# Editing a minibinder against a YCII-related domain-containing protein

The target is a YCII-related domain-containing protein from Pseudomonadota.

Target sequence: MLYASFARVRPDKVDKLQAWLAELMRRRAEVLESFRQEGTREEQAYLLPDGQGFVLVHITDADDSDQANAAYETSSLPIDIEHHAMLEECLAERLPLRPSYRCTAAGD

Starting binder: QDLFSNGIYFGSPNNFDGNAEYLAFLRELLPRLERLYERLKEKGSDPEYIENAAAVIEVVKRMIAEVEAQ

Modelled complex:
């Protein structure tokens, strides 16, 4: 099943994050080892312009995103450690998983 | 204006009160992504960002199809 996350990129880190995504493309064998730990079949990342900045769209195809996330959070693989550090440096605060407010006229 | 002006949802069913709410979110997101794509083309934006928007649109369409098939 496909899962996505969205995070705003710090304005001064867009180029650094793009270079890291290119690095992931070059280190395919290490990425595949991370996938085996996660139960992930595919990962994609896209930078989208949004307002005056950028959003990173991170897409995972896995059977269990909670399991994949837990494996990633506890991984000791060098590529996963570097990935954690890069995202911590380049991404703004995590955005809310749900809207701060949502109102829908039920039955419209 | 901004695609994600007040919070961002992860595209996971677990973040919603069921498939109907998740599907409603994806169906609301899709036209916003399509509008972004058209704005990027109109402005003559970097081809990479235009292609990225197109790719994300196709992923969201696949997500919708997956939820509808359940």
């Amino acid at each position: 099943m496909l899962y996505a996350s969205f995070a705003r990129v710090r304005p001064d880190k867009v180029d650094k994050l793009q270079a890291w995504l290119a690095e992931l493309m070059r280190r395919r064998a290490e990425v595949l080892e991370s996938f085996r730990q996660e139960g992930t079949r595919e990962e994609q990342a896209y930078l989208l312009p949004d307002g005056q900045g950028f959003v990173l769209v991170h897409i995972t195809d896995a059977d269990d995103s909670d399991q994949a996330n837990a494996a990633y959070e506890t991984s000791s693989l060098p590529i996963d450690i570097e990935h954690h550090a890069m995202l911590e440096e380049c991404l703004a605060e995590r955005l809310p998983l749900r809207p701060s407010y949502r109102c829908t006229a039920a039955g419209d | 204006q901004d695609l994600f002006s007040n919070g961002i949802y992860f595209g996971s069913p677990n973040n919603f009160d069921g498939n109907a709410e998740y599907l409603a979110f994806l169906r609301e997101l899709l036209p916003r992504l399509e509008r972004l794509y058209e704005r990027l083309k109109e402005k003559g934006s970097d081809p990479e960002y235009i292609e990225n928007a197109a790719a994300v649109i196709e992923v969201v369409k696949r997500m919708i199809a997956e939820v509808e098939a359940q």

Every structure and every effect on binding here is computed, not measured.

## L3F+F10V+N52Q

Q: If we swap in L3F+F10V+N52Q, does the binder hold the target any differently?

A: Yes, its predicted hold is far weaker. In the starting design, our incumbent, Phe10 rests against target Ser5, while Leu3 and Asn52 hydrogen-bond to target Asp50 and Leu47. The mutant cannot be placed reliably, so its contacts offer no explanation.

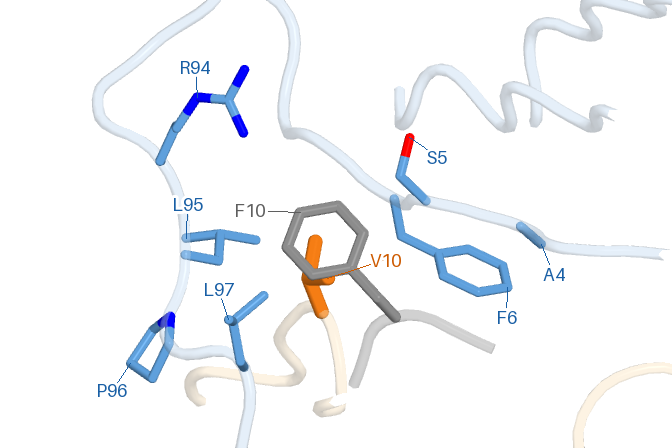
F10V overlaid on the incumbent's pose near target Ser5 and Leu95, with the old side chain gray, the new one orange and target residues blue. Dashes in these pictures mark polar contacts in a single prediction; some don't hold up in repeat predictions, and the text doesn't count them.

## L3F+L36I+N52Q

Q: Forgive a basic question, but what does L3F+L36I+N52Q do to affinity?

A: It sharply reduces predicted affinity. Binder Gln52 keeps the asparagine's contacts, but Phe3 loses the backbone bond to target Asp50, and Ile36 leaves target Leu48 and only grazes Pro49. Either loss might contribute.

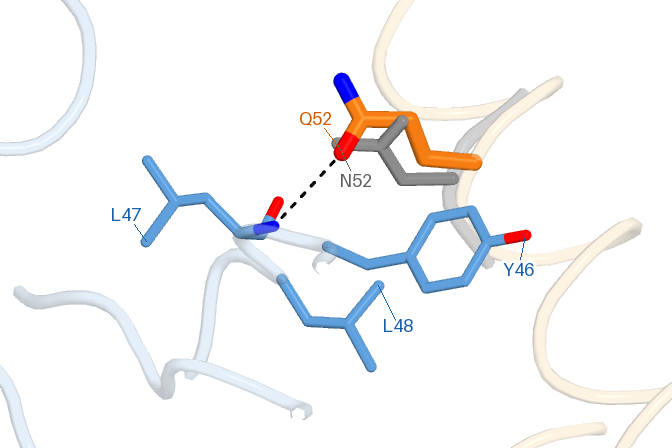
N52Q beside target Tyr46, Leu47 and Leu48.

## F4L

Q: True or false: F4L costs the binder some predicted binding.

A: False; it stays about level. Leucine keeps this loop position's contacts with target Phe6, Val55 and Asp50, adding Ala7 and a backbone hydrogen bond to Arg8. The aromatic ring seems dispensable, but the incumbent stays.

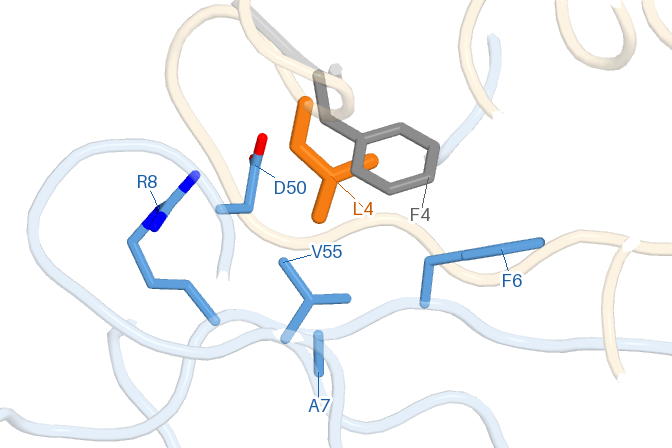
F4L among target Phe6, Ala7, Arg8 and Val55.

## V56L

Q: Is V56L a stronger or a weaker candidate?

A: Much weaker, by prediction. Val56, in the binder's second helix, nestles against target Tyr46, Leu48 and Val57. Leucine keeps these and reaches Ile59, while binder Ile8 loses target Leu95. Perhaps the longer side chain overfills a snug site and shifts the binder.

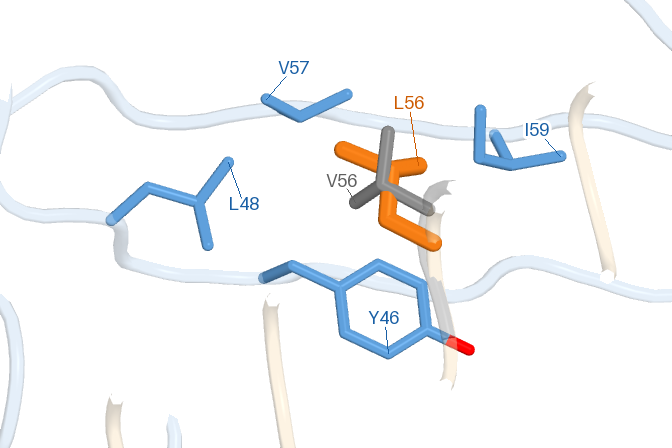
V56L against target Tyr46, Leu48, Val57 and Ile59.

## G11P

Q: Does swapping in G11P change the binder's hold?

A: Not really; the predicted hold is similar. Gly11, on the binder's strand, skims target Ala4, and proline only brushes Ala4 and Phe6. The edit is not kept.

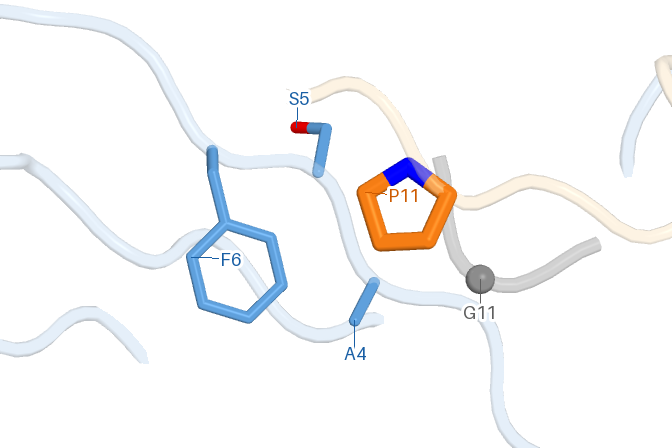
G11P beside target Ala4, Ser5 and Phe6.

## D2G+E21D+L40F

Q: What does D2G+E21D+L40F do to affinity?

A: Predicted affinity falls steeply. In the incumbent, Asp2 hydrogen-bonds to target Gly51, Glu21 grazes target Arg102, and Leu40 leans on target Pro49. With no dependable pose for the mutant, we cannot assign blame.

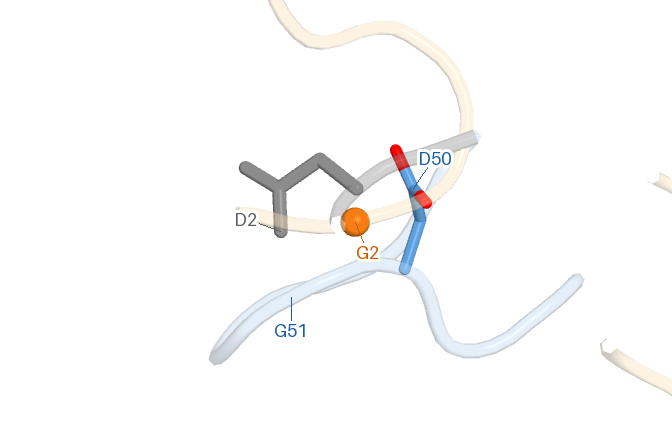
D2G overlaid on the incumbent's pose near target Asp50 and Gly51.

## F4L+G11A+R32K

Q: True or false: F4L+G11A+R32K costs some binding.

A: False; it gains predicted binding and becomes the incumbent. Binder Leu4 again reaches target Ala7 and Arg8. Binder Ala11 and Tyr9 now form backbone-to-backbone hydrogen bonds with target Ala4 and Phe6, as neighbouring strands do in a sheet. Binder position 32 has no lasting contact before or after.

Alanine is less flexible than glycine and, unlike proline, retains a backbone NH, which may favor pairing. F4L alone changes little, but no mutant isolates the other two edits.

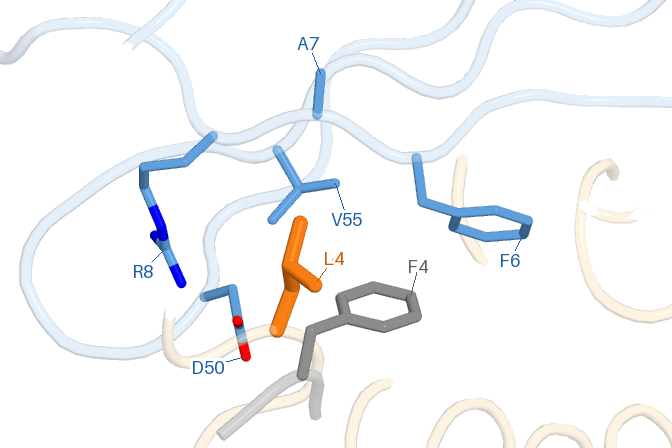
F4L beside target Phe6, Ala7, Arg8 and Asp50.

## L29A+L40V+E66Q

Q: Would L29A+L40V+E66Q make a stronger or a weaker candidate?

A: Far weaker, the prediction says. Shortening binder Leu29 removes its contact with target Phe6. Val40 still meets target Pro49, and Gln66 still bonds to target Leu2, though its packing moves there from Met1. Lost hydrophobic cover over Phe6 is a plausible but unproven cause.

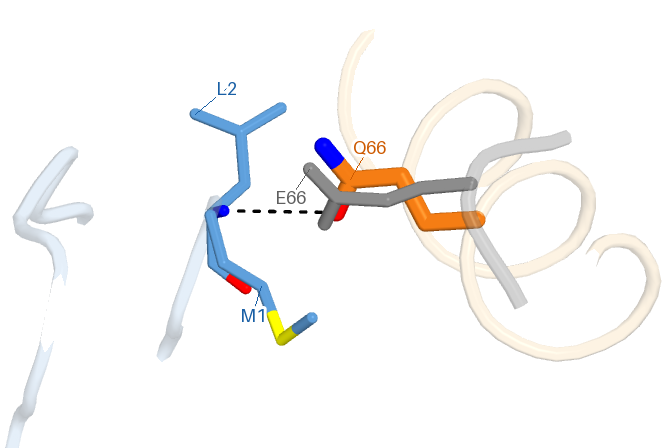
E66Q beside target Met1 and Leu2.

## D2I

Q: With D2I swapped in, does the binder hold on any differently?

A: Yes, it is predicted to hold better, and this becomes the incumbent. Binder Asp2 sits near target Asp50, and both are negative. Isoleucine removes that charge and makes a backbone hydrogen bond to Asp50. Relieved repulsion probably helps, although D2G also removes the charge and fares badly alongside other edits.

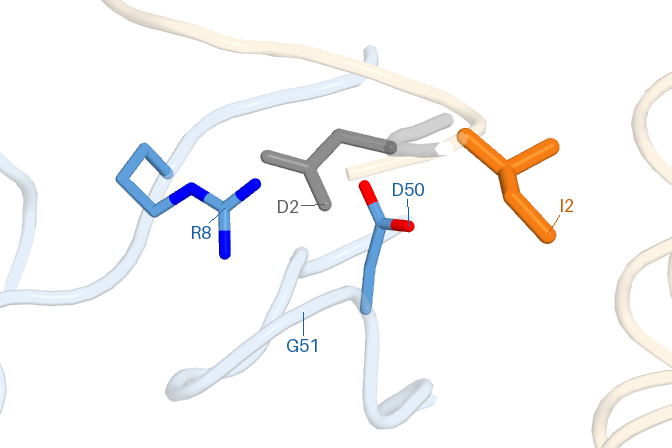
D2I near target Arg8, Asp50 and Gly51.

## Y9F+L29Y+N52Y

Q: A simple question: what does Y9F+L29Y+N52Y do to affinity?

A: It greatly lowers computed affinity. The incumbent's Tyr9 and Leu29 both touch target Phe6, while Asn52 lies against target Tyr46 and bonds to the Leu47 backbone. The new tyrosines may crowd these sites, but there is no trustworthy pose to check.

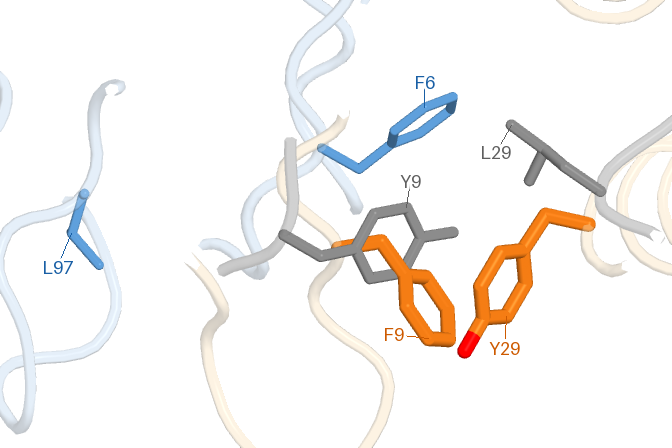
Y9F and L29Y near target Phe6 and Leu97.

## S12P+A55F+E66W

Q: True or false: S12P+A55F+E66W gives up some binding.

A: True; much predicted binding is lost. In the incumbent, Ser12 skims target Tyr3, Ala55 sits against target Tyr46, and Glu66 bonds to target Leu2. Large rings may not fit the latter two sites, though the mutant's placement is too uncertain to tell.

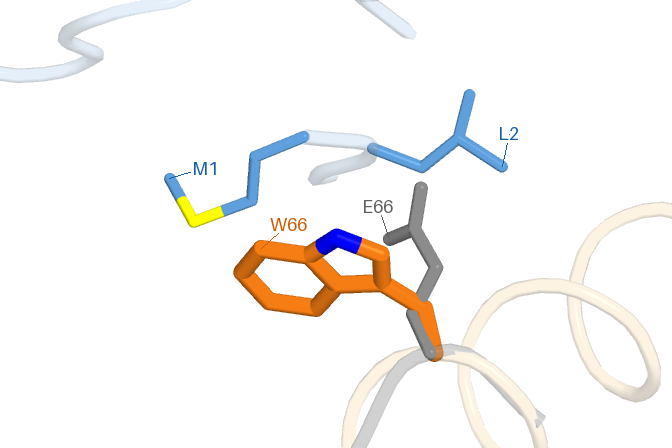
E66W overlaid on the incumbent's pose beside target Met1 and Leu2.

## Q1A+L36H+V56F

Q: Is Q1A+L36H+V56F the stronger or the weaker candidate?

A: Far weaker, as modelled. The incumbent's Gln1 touches target Asp50, Leu36 meets target Leu48, and Val56 fits among target Phe6, Tyr46 and Val57. No reliable pose emerges. Excess bulk at binder position 56 would agree with V56L, but the more polar histidine could also hurt.

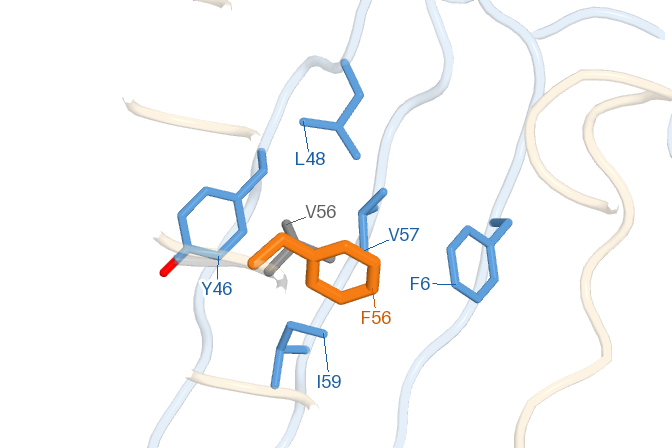
V56F among target Phe6, Tyr46 and Val57.

## I8Y+N14K+D17S

Q: If we bring in I8Y+N14K+D17S, does the hold change?

A: Yes, the predicted hold improves, giving a new incumbent. Binder Tyr8 keeps target Ala7 and trades Ser5 and Arg94 for Glu93, Leu95 and Pro96. Binder Lys14 replaces hydrogen bonds to target Ser65 and Asp66 with a salt bridge to Asp66. Binder Ser17 gives up target Arg102 and merely brushes Thr104. The broad ring and the charge pair both look helpful, but neither is tested alone.

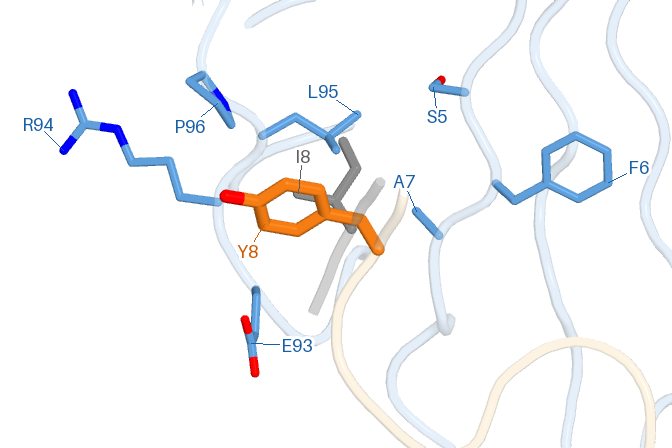
I8Y beside target Ala7, Glu93, Leu95 and Pro96.

## F16L+R62G+E66R

Q: What happens to affinity with F16L+R62G+E66R?

A: It drops heavily in the prediction. The incumbent's Phe16 hardly reaches the target, but its Arg62 and Glu66 both press against target Leu2. Glycine removes a side chain and may loosen the helix. Arg66 could in principle ease repulsion from target Asp61, but no credible pose shows this.

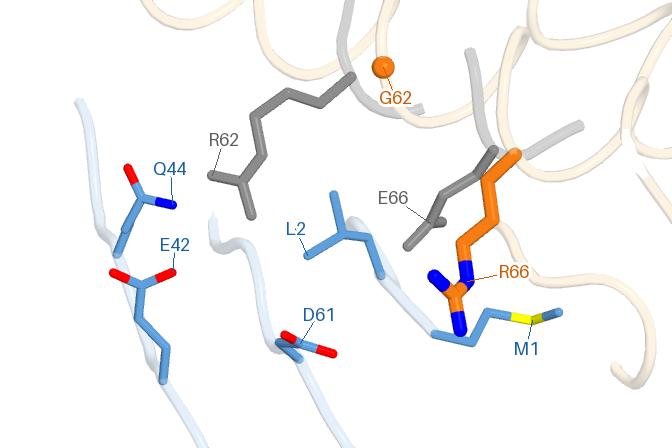
E66R and R62G near target Leu2, Glu42 and Asp61.

## S12F+L29V+N52F

Q: True or false: S12F+L29V+N52F costs some binding.

A: True, and the predicted loss is large. Binder Ser12 only grazes target Tyr3. Valine may fall short of target Phe6, which Leu29 reaches, and phenylalanine cannot reproduce Asn52's hydrogen bond to target Leu47. Without a settled pose, these remain guesses.

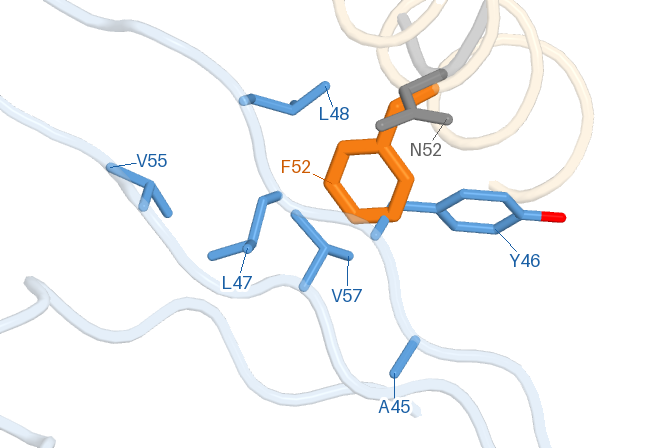
N52F overlaid on the incumbent's pose near target Tyr46 and Leu47.

## E21Y

Q: Does E21Y give a stronger or a weaker candidate?

A: Weaker, by prediction. Neither side chain at this position in the binder's first helix touches the target consistently, so contacts do not explain the result.

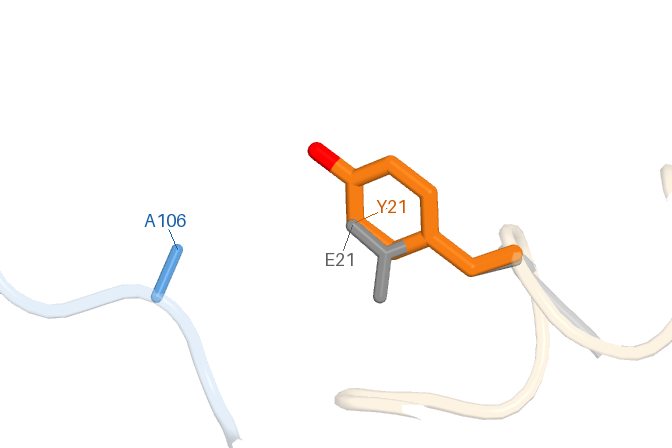
E21Y with target Ala106.

## What this target wants

The best design carries D2I+F4L+I8Y+G11A+N14K+D17S+R32K. It is predicted to bind far better than the start, with a confidently modelled interface.

Final binder: QILLSNGYYFASPKNFSGNAEYLAFLRELLPKLERLYERLKEKGSDPEYIENAAAVIEVVKRMIAEVEAQ

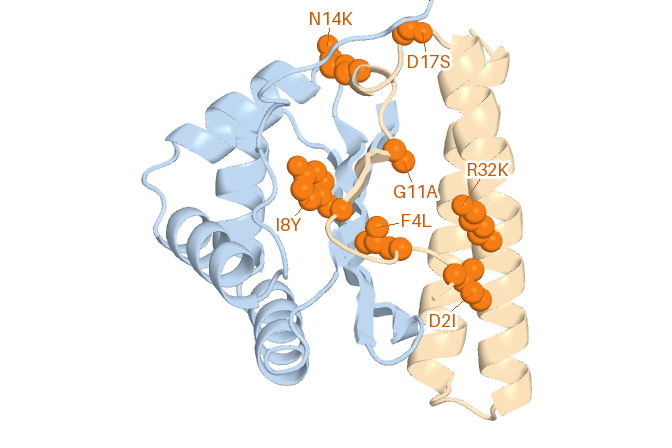
The final complex, with the target pale blue, the binder pale orange and side chains that differ from the start as orange spheres.

The predictions favor a binder that pairs its backbone with the target's, through binder Gly7, Tyr9 and Ala11 opposite target Arg8, Phe6 and Ala4. Near target Asp50, they prefer uncharged isoleucine to aspartate at binder position 2, and accept leucine or phenylalanine at position 4. An aromatic residue at position 8, facing target Leu95 and Pro96, and a positive one at 14, facing target Asp66, are favored as part of one combination.

On the binder's helices, the favored arrangement keeps Leu29, Leu36 and Leu40 against target Phe6, Leu48 and Pro49. Compact Asn52, Ala55 and Val56 surround target Tyr46, while binder Arg62, Met63 and Glu66 cover target Leu2.

The clearest thing to avoid is extra bulk at binder position 56, where even leucine causes a large predicted loss. Rings at 52 or 55, shorter side chains at 29 and glycine at 62 also appear disfavored, though each is seen only alongside other edits.